Q: The target is the MSMEG_0570 family nitrogen starvation response protein from an unclassified Dyadobacter.

Target sequence: MPETYLKVQLPNDREEVIYSPSTIIKQYFEQASVMSLDDFQNNCSQALHHASNRVYERFGYECTSAMGELARVNGLVERIRKEAAEGARLEVVIVSMSE

Starting minibinder: SDFRELFEKLAEEFFKDQPIEPGTIREFLRYLQNHEEFKKLKESMDGDEKEEYEKFFISKFFN

Structure prediction before any mutation:
Amino acid sequence: MPETYLKVQLPNDREEVIYSPSTIIKQYFEQASVMSLDDFQNNCSQALHHASNRVYERFGYECTSAMGELARVNGLVERIRKEAAEGARLEVVIVSMSE
Amino acid sequence: SDFRELFEKLAEEFFKDQPIEPGTIREFLRYLQNHEEFKKLKESMDGDEKEEYEKFFISKFFN
Repeated sequence: MPETYLKVQLPNDREEVIYSPSTIIKQYFEQASVMSLDDFQNNCSQALHHASNRVYERFGYECTSAMGELARVNGLVERIRKEAAEGARLEVVIVSMSE
Repeated sequence: SDFRELFEKLAEEFFKDQPIEPGTIREFLRYLQNHEEFKKLKESMDGDEKEEYEKFFISKFFN
């Protein structure tokens, strides 16, 4: 099953690569676009839960790497919110998605 | 449709008085997403054109 690597630029200008065990994550993002941090976090949650379900349906085990990746994303997002200047517009650039 | 001409025109105007850096790239992308002419151009793209635009965008700002 092809894996997907989602490269993003976070509001703190850091680039991050988010792993997915399934290409289904491509349905939740558009390359060369910008979205709010809240929408990014929500779409990551939906995408990684969907990917984990796809792995379970095909192989019969829970994908701990997908859920671990989501926990990592949630931590990054919460740190950004905590450190953000008052009134900052928090947006994420969707740079690329590769297999 | 040929996105390059419109993209470069808008980028030249947008970046005339500010540097190209992570924050302004993000603002430019937001600007493009709300630019009616560019939005219509993107909506008219087929799959091959969309892939071409995505590669072009990355080559401009992330390589």

A: The structures and the effects on binding are all computational predictions, and none has been measured in an experiment.

Q: What does K60R in the binder's fourth helix do?

A: The mutant ranks about level with the starting design, which remains the parent. Neither lysine nor arginine keeps a steady contact with the target here, and the charge is unchanged. The binder's E54 picks up a hydrogen bond to target Q31, with no evident benefit.

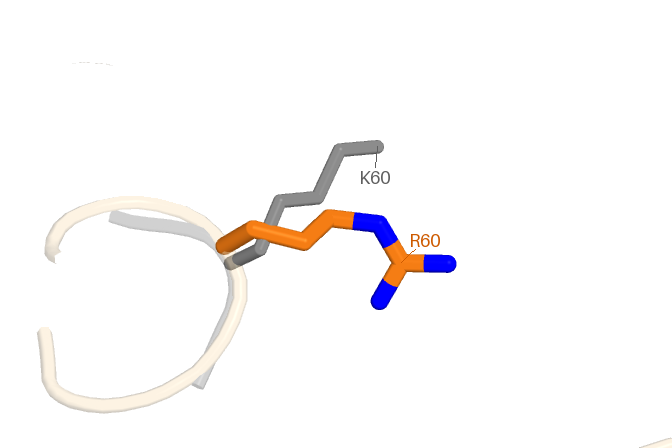
K60R is shown with the old side chain in gray and the new in orange, while target residues, blue in these close-ups, are too distant to appear. Dashes in these pictures mark polar contacts in a single prediction; only those that persist from model to model count as bonds in the text.

Q: How about P22Y, in the second helix?

A: Predicted affinity is far lower. Tyrosine lies against target Q9 and D13 just as proline does, but the binder's R26 loses its hydrogen bond to Q9, and its E54 ends up near the like-charged target E30. The bulky ring may shift how the binder sits, or the helix may miss proline's rigidity.

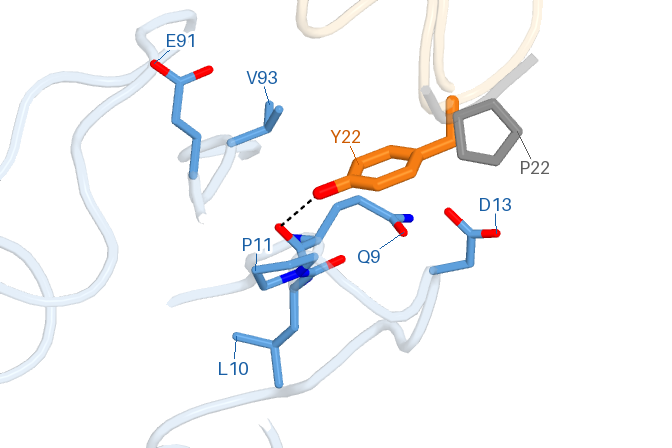
P22Y is shown with target Q9, L10, P11, D13, E91 and V93.

Q: And I58W, in the fourth helix?

A: It ranks lower than the parent. Isoleucine only grazes target Q31, V95 and S96, whereas tryptophan rests against V95. That added contact does not pay off, perhaps because the large, rigid ring fits this space awkwardly.

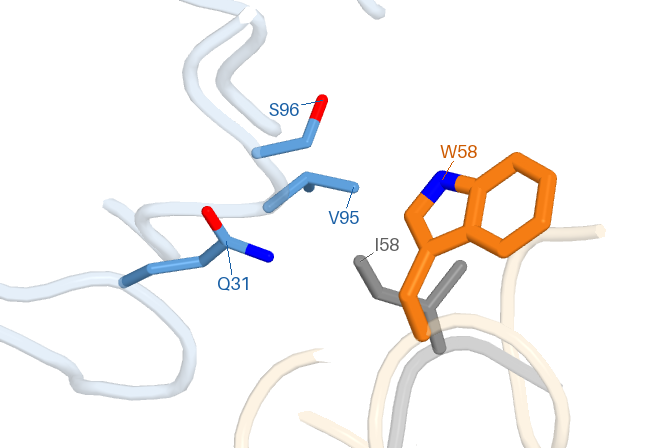
I58W is shown with target Q31, V95 and S96.

Q: What happens with E54Q, a turn earlier in that helix?

A: Predicted affinity is essentially unchanged, so the parent stays. Glutamine keeps glutamate's contact with target Q31 and adds a hydrogen bond to that residue's backbone. The two side chains are similar in size, and the negative charge seems dispensable.

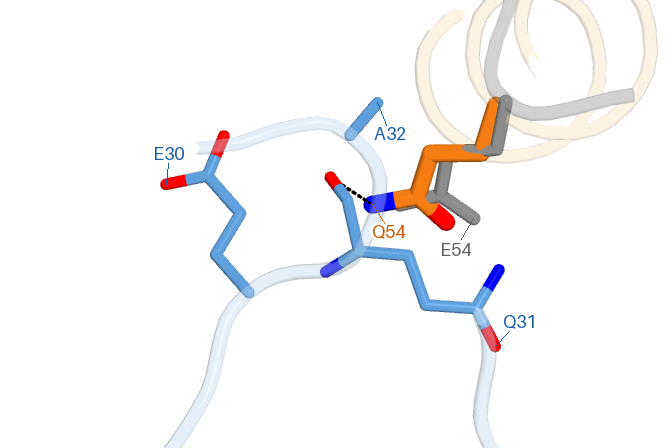
E54Q is shown with target E30, Q31 and A32.

Q: What does K42S do in the third helix?

A: This mutant ranks much lower. The long, positive lysine forms a salt bridge with target E30, while the short, neutral serine has no lasting contact with the target. The binder's F62 also comes away from target V93, suggesting that the charge pair helps position the wider interface.

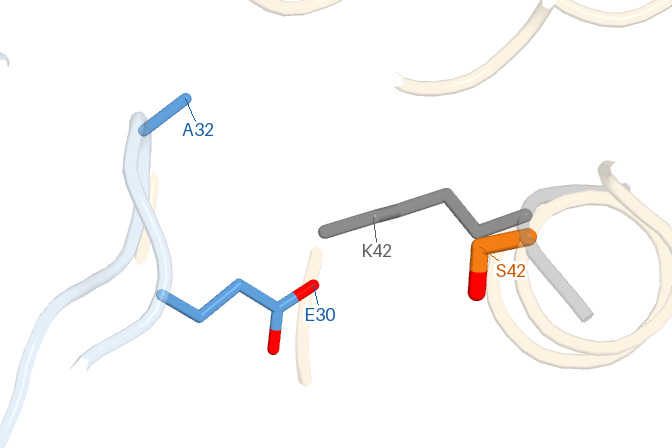
K42S is shown with target E30 and A32.

Q: What about I58L?

A: Predicted affinity is higher, and this mutant becomes the parent. Leucine settles against target S96, which isoleucine only brushes. It has the same volume but branches farther from the backbone and suits a helix better, so it may reach the target strand without tryptophan's bulk.

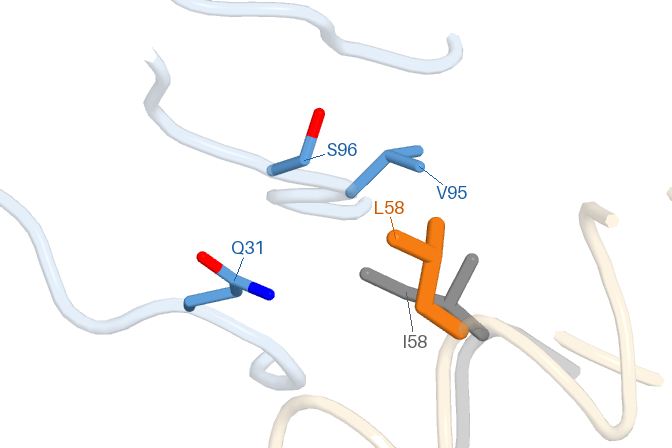
I58L is shown with target Q31, V95 and S96.

Q: How does Q33I, in the second helix, fare?

A: It ranks far below the I58L parent. Glutamine's amide forms a hydrogen bond with the backbone of target V34. Isoleucine cannot make that bond and hardly reaches the valine, probably leaving a polar backbone group without its partner. Added contact between binder P22 and target Q9 does not compensate.

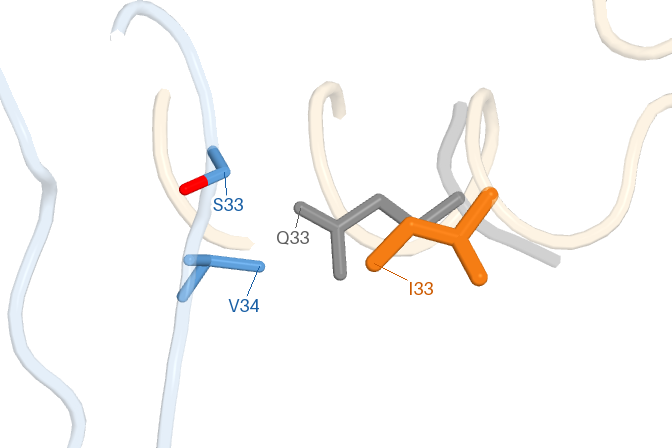
Q33I is shown with target S33 and V34.

Q: What comes of F62Y, in the loop at the binder's C-terminus?

A: The mutant ranks higher, and the replacement is carried forward alongside I58L. Tyrosine keeps phenylalanine's contacts with target V93 and V95 and adds a hydrogen bond to target Q9. The backbone of binder P22 now bonds to Q9 too. A ring with a polar tip seems well matched to a spot where valines lie beside an amide.

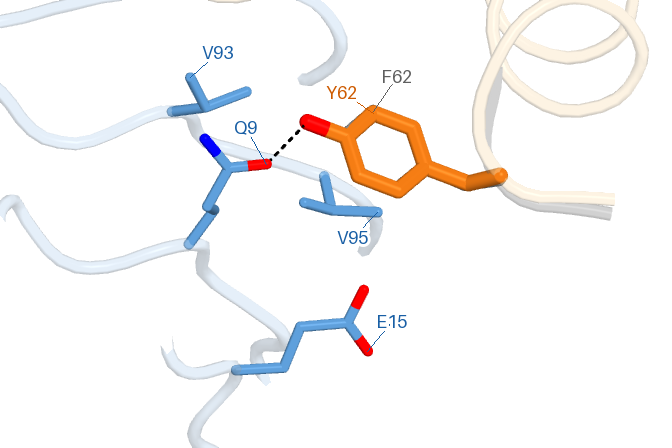
F62Y is shown with target Q9, E15, V93 and V95.

Q: And F57Y, in the fourth helix?

A: Predicted affinity is higher than the parent's, so the new parent is F57Y/I58L/F62Y. Phenylalanine rests on target A32. Tyrosine keeps that contact, extends to V95 and hydrogen-bonds to the backbone of target I94 and V95. The binder's L29 loosens from target A32, S33 and V34, but the new bonds to the strand apparently outweigh that loss.

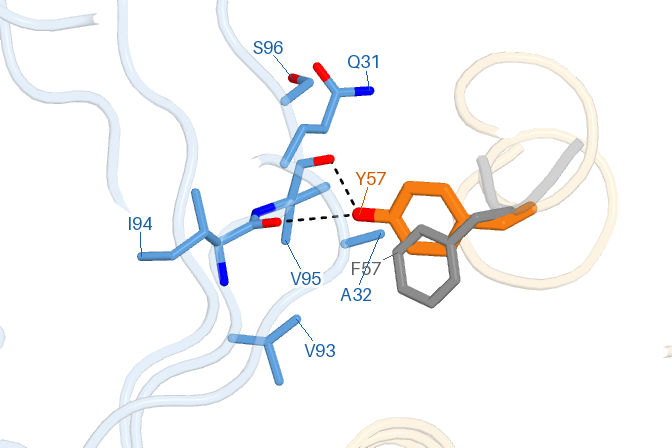
F57Y is shown with target Q31, A32, V93, I94, V95 and S96.

Q: What is the effect of R30E, in the second helix?

A: It ranks much lower, and the modeling cannot place the mutant on the target with confidence. In the parent, arginine lies against target V34, R89 and E91 and forms a salt bridge with E91, despite the nearby positive charge of R89. Glutamate might seem a good partner for R89, but it would give up the bridge and probably repel E91. Without a reliable pose, that remains an inference.

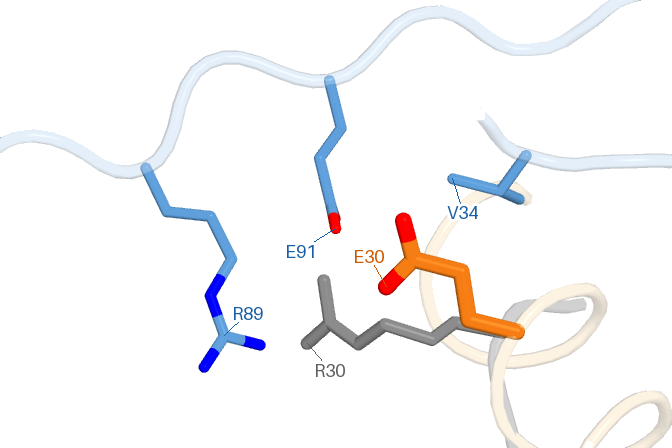
R30E is shown laid onto the parent's pose, with target V34, R89 and E91.

Q: What about E54R?

A: Predicted affinity is lower. Arginine leans on target Q31 as glutamate does, and the binder's Q33 gains contact with target V34, so the contacts do not explain the decline. Glutamine is tolerated here in the earlier parent, which points to arginine's length or positive charge rather than to loss of the acid.

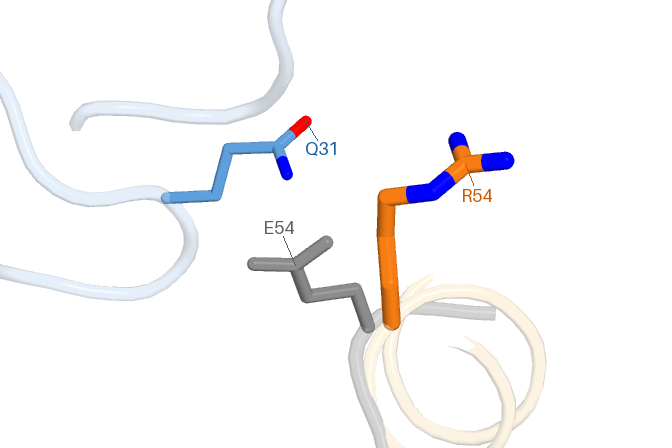
E54R is shown with target Q31.

Q: How does L29V, in the second helix, turn out?

A: The mutant ranks far lower. Leucine has only glancing contact with target A32, V34 and V93 in this parent, while valine sits against S33 and V34, so the cause is not apparent at the interface. Valine is smaller and less favorable in helices, and it may disturb the binder's own packing.

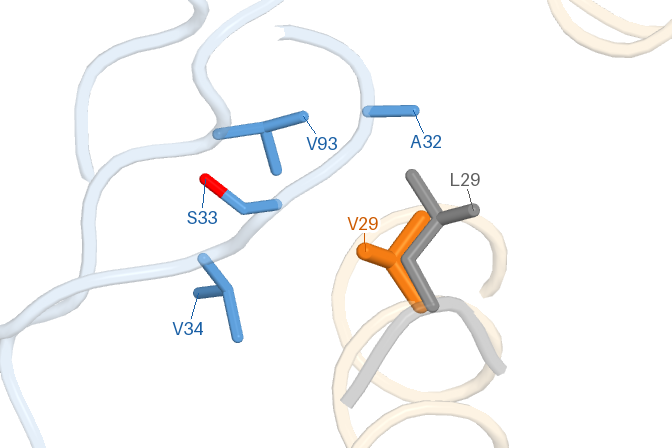
L29V is shown with target A32, S33, V34 and V93.

Q: What does Y57M do?

A: Predicted affinity is much lower. Methionine still touches target A32 but loses tyrosine's contact with V95 and its hydrogen bonds to the backbone of I94 and V95. Elsewhere in the binder, P22 loses its bond to target Q9, R30 leaves target V34, and L58 leaves V95. Binder L29 and Y62 gain contact with target V93, but the interface seems to rearrange for the worse.

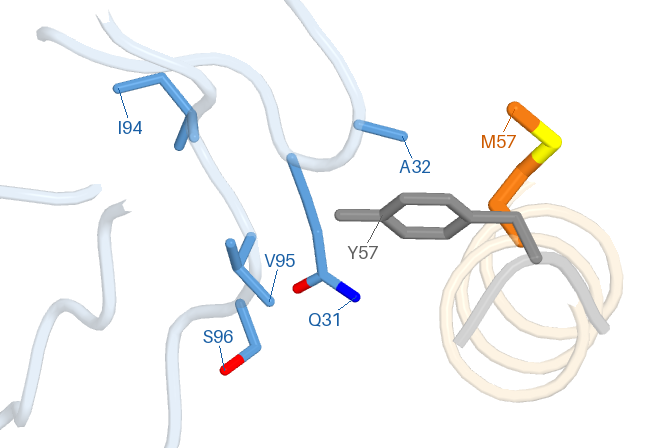
Y57M is shown with target Q31, A32, I94, V95 and S96.

Q: And Y62L?

A: This one ranks far below the parent. Leucine keeps the contact with target V95 but cannot hydrogen-bond to target Q9. Binder P22 also loses its bond to Q9, Y57 its bond to the target I94 backbone, and R30 its contact with target V34, although binder Q33 gains contact with target S33. The tyrosine appears to support its neighbors' interactions as well as its own.

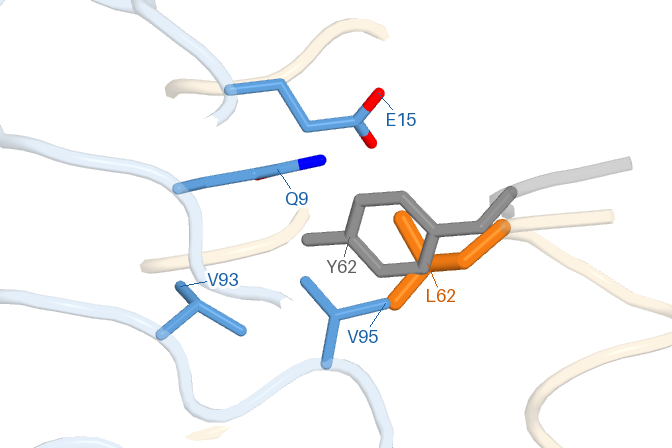
Y62L is shown with target Q9, E15, V93 and V95.

Q: What happens with K42N?

A: Predicted affinity is far lower, and no dependable bound pose emerges. Asparagine is polar, but like serine it lacks lysine's reach and positive charge. Loss of the salt bridge to target E30 is the likeliest cause for both replacements.

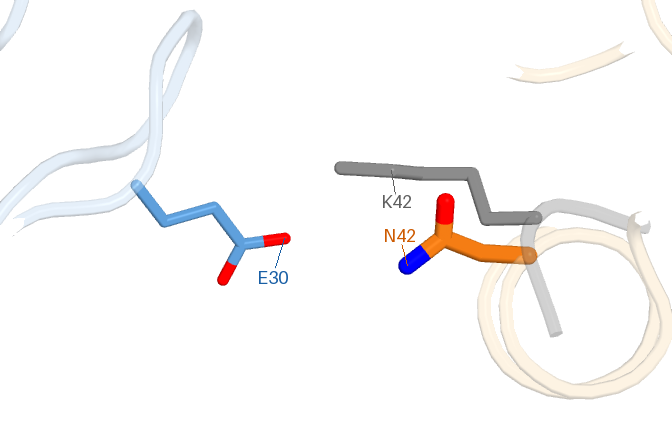
K42N is shown with target E30.

Q: How about Y57A?

A: It ranks lower, and the parent is kept. Alanine scarcely reaches target A32 and gives up tyrosine's contact with V95 and its bonds to the I94 and V95 backbone. Binder L58 also leaves target S96. Binder Q33 gains contact with target V34, while binder E54 bonds to target Q31 but approaches the like-charged E30. Alanine costs less than methionine, so side-chain size alone cannot explain this position.

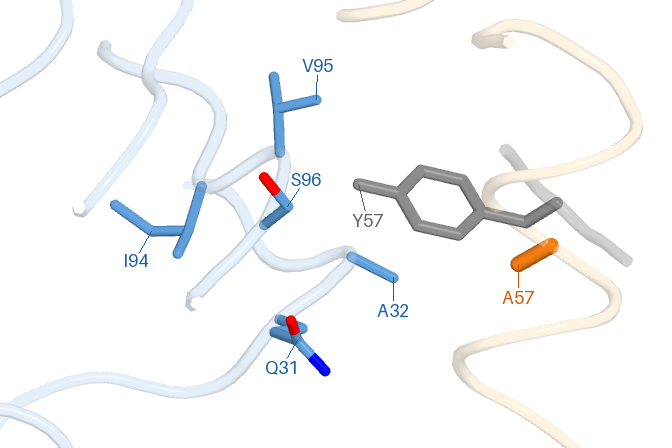
Y57A is shown with target Q31, A32, I94, V95 and S96.

Q: Which design is best overall?

A: F57Y/I58L/F62Y, which ranks far higher than the starting design and has a confidently predicted interface.

Its sequence: SDFRELFEKLAEEFFKDQPIEPGTIREFLRYLQNHEEFKKLKESMDGDEKEEYEKFYLSKFYN

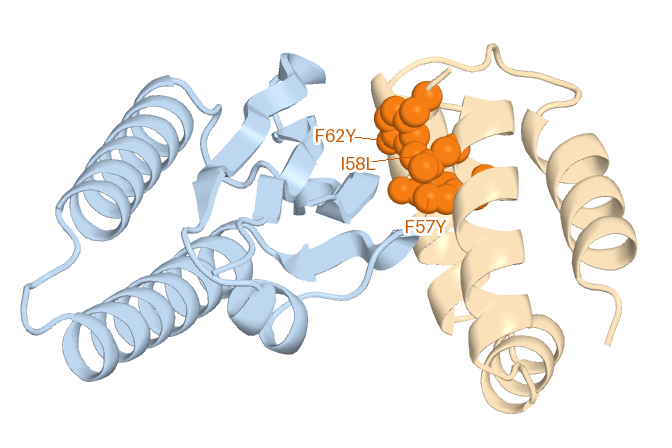
The whole final complex is shown with the target in pale blue, the binder in pale orange, and the side chains of F57Y, I58L and F62Y as orange spheres.

Q: What does this target want from a binder?

A: The predictions favor side chains that both cover its strands and hydrogen-bond to them. Tyrosine is preferred at binder position 57, over target A32 and V95, where it bonds to the I94 and V95 backbone. It is also preferred at 62, where it covers target V95 and bonds to Q9. At 58, leucine suits target V95 and S96 better than isoleucine or tryptophan.

The models also favor long, positive side chains facing the target's acids, with binder K42 against E30 and R30 against E91. Binder R26 pairs with target D13 and lies across V34, E91 and V93, though no replacement tests it. Binder Q33 supplies an amide for the target V34 backbone, and the compact P22 fits beside target Q9 and D13. Binder position 54 accepts glutamate or glutamine in the parent where they are compared, and 60 takes lysine or arginine.

The predictions argue against removing or reversing the charges at binder positions 42 and 30, and against trading the hydrogen-bonding side chains at 33, 57 and 62 for nonpolar ones. They also disfavor bulky rings at 22 and 58, arginine at 54, and valine in place of L29, even though that leucine has little contact with the target.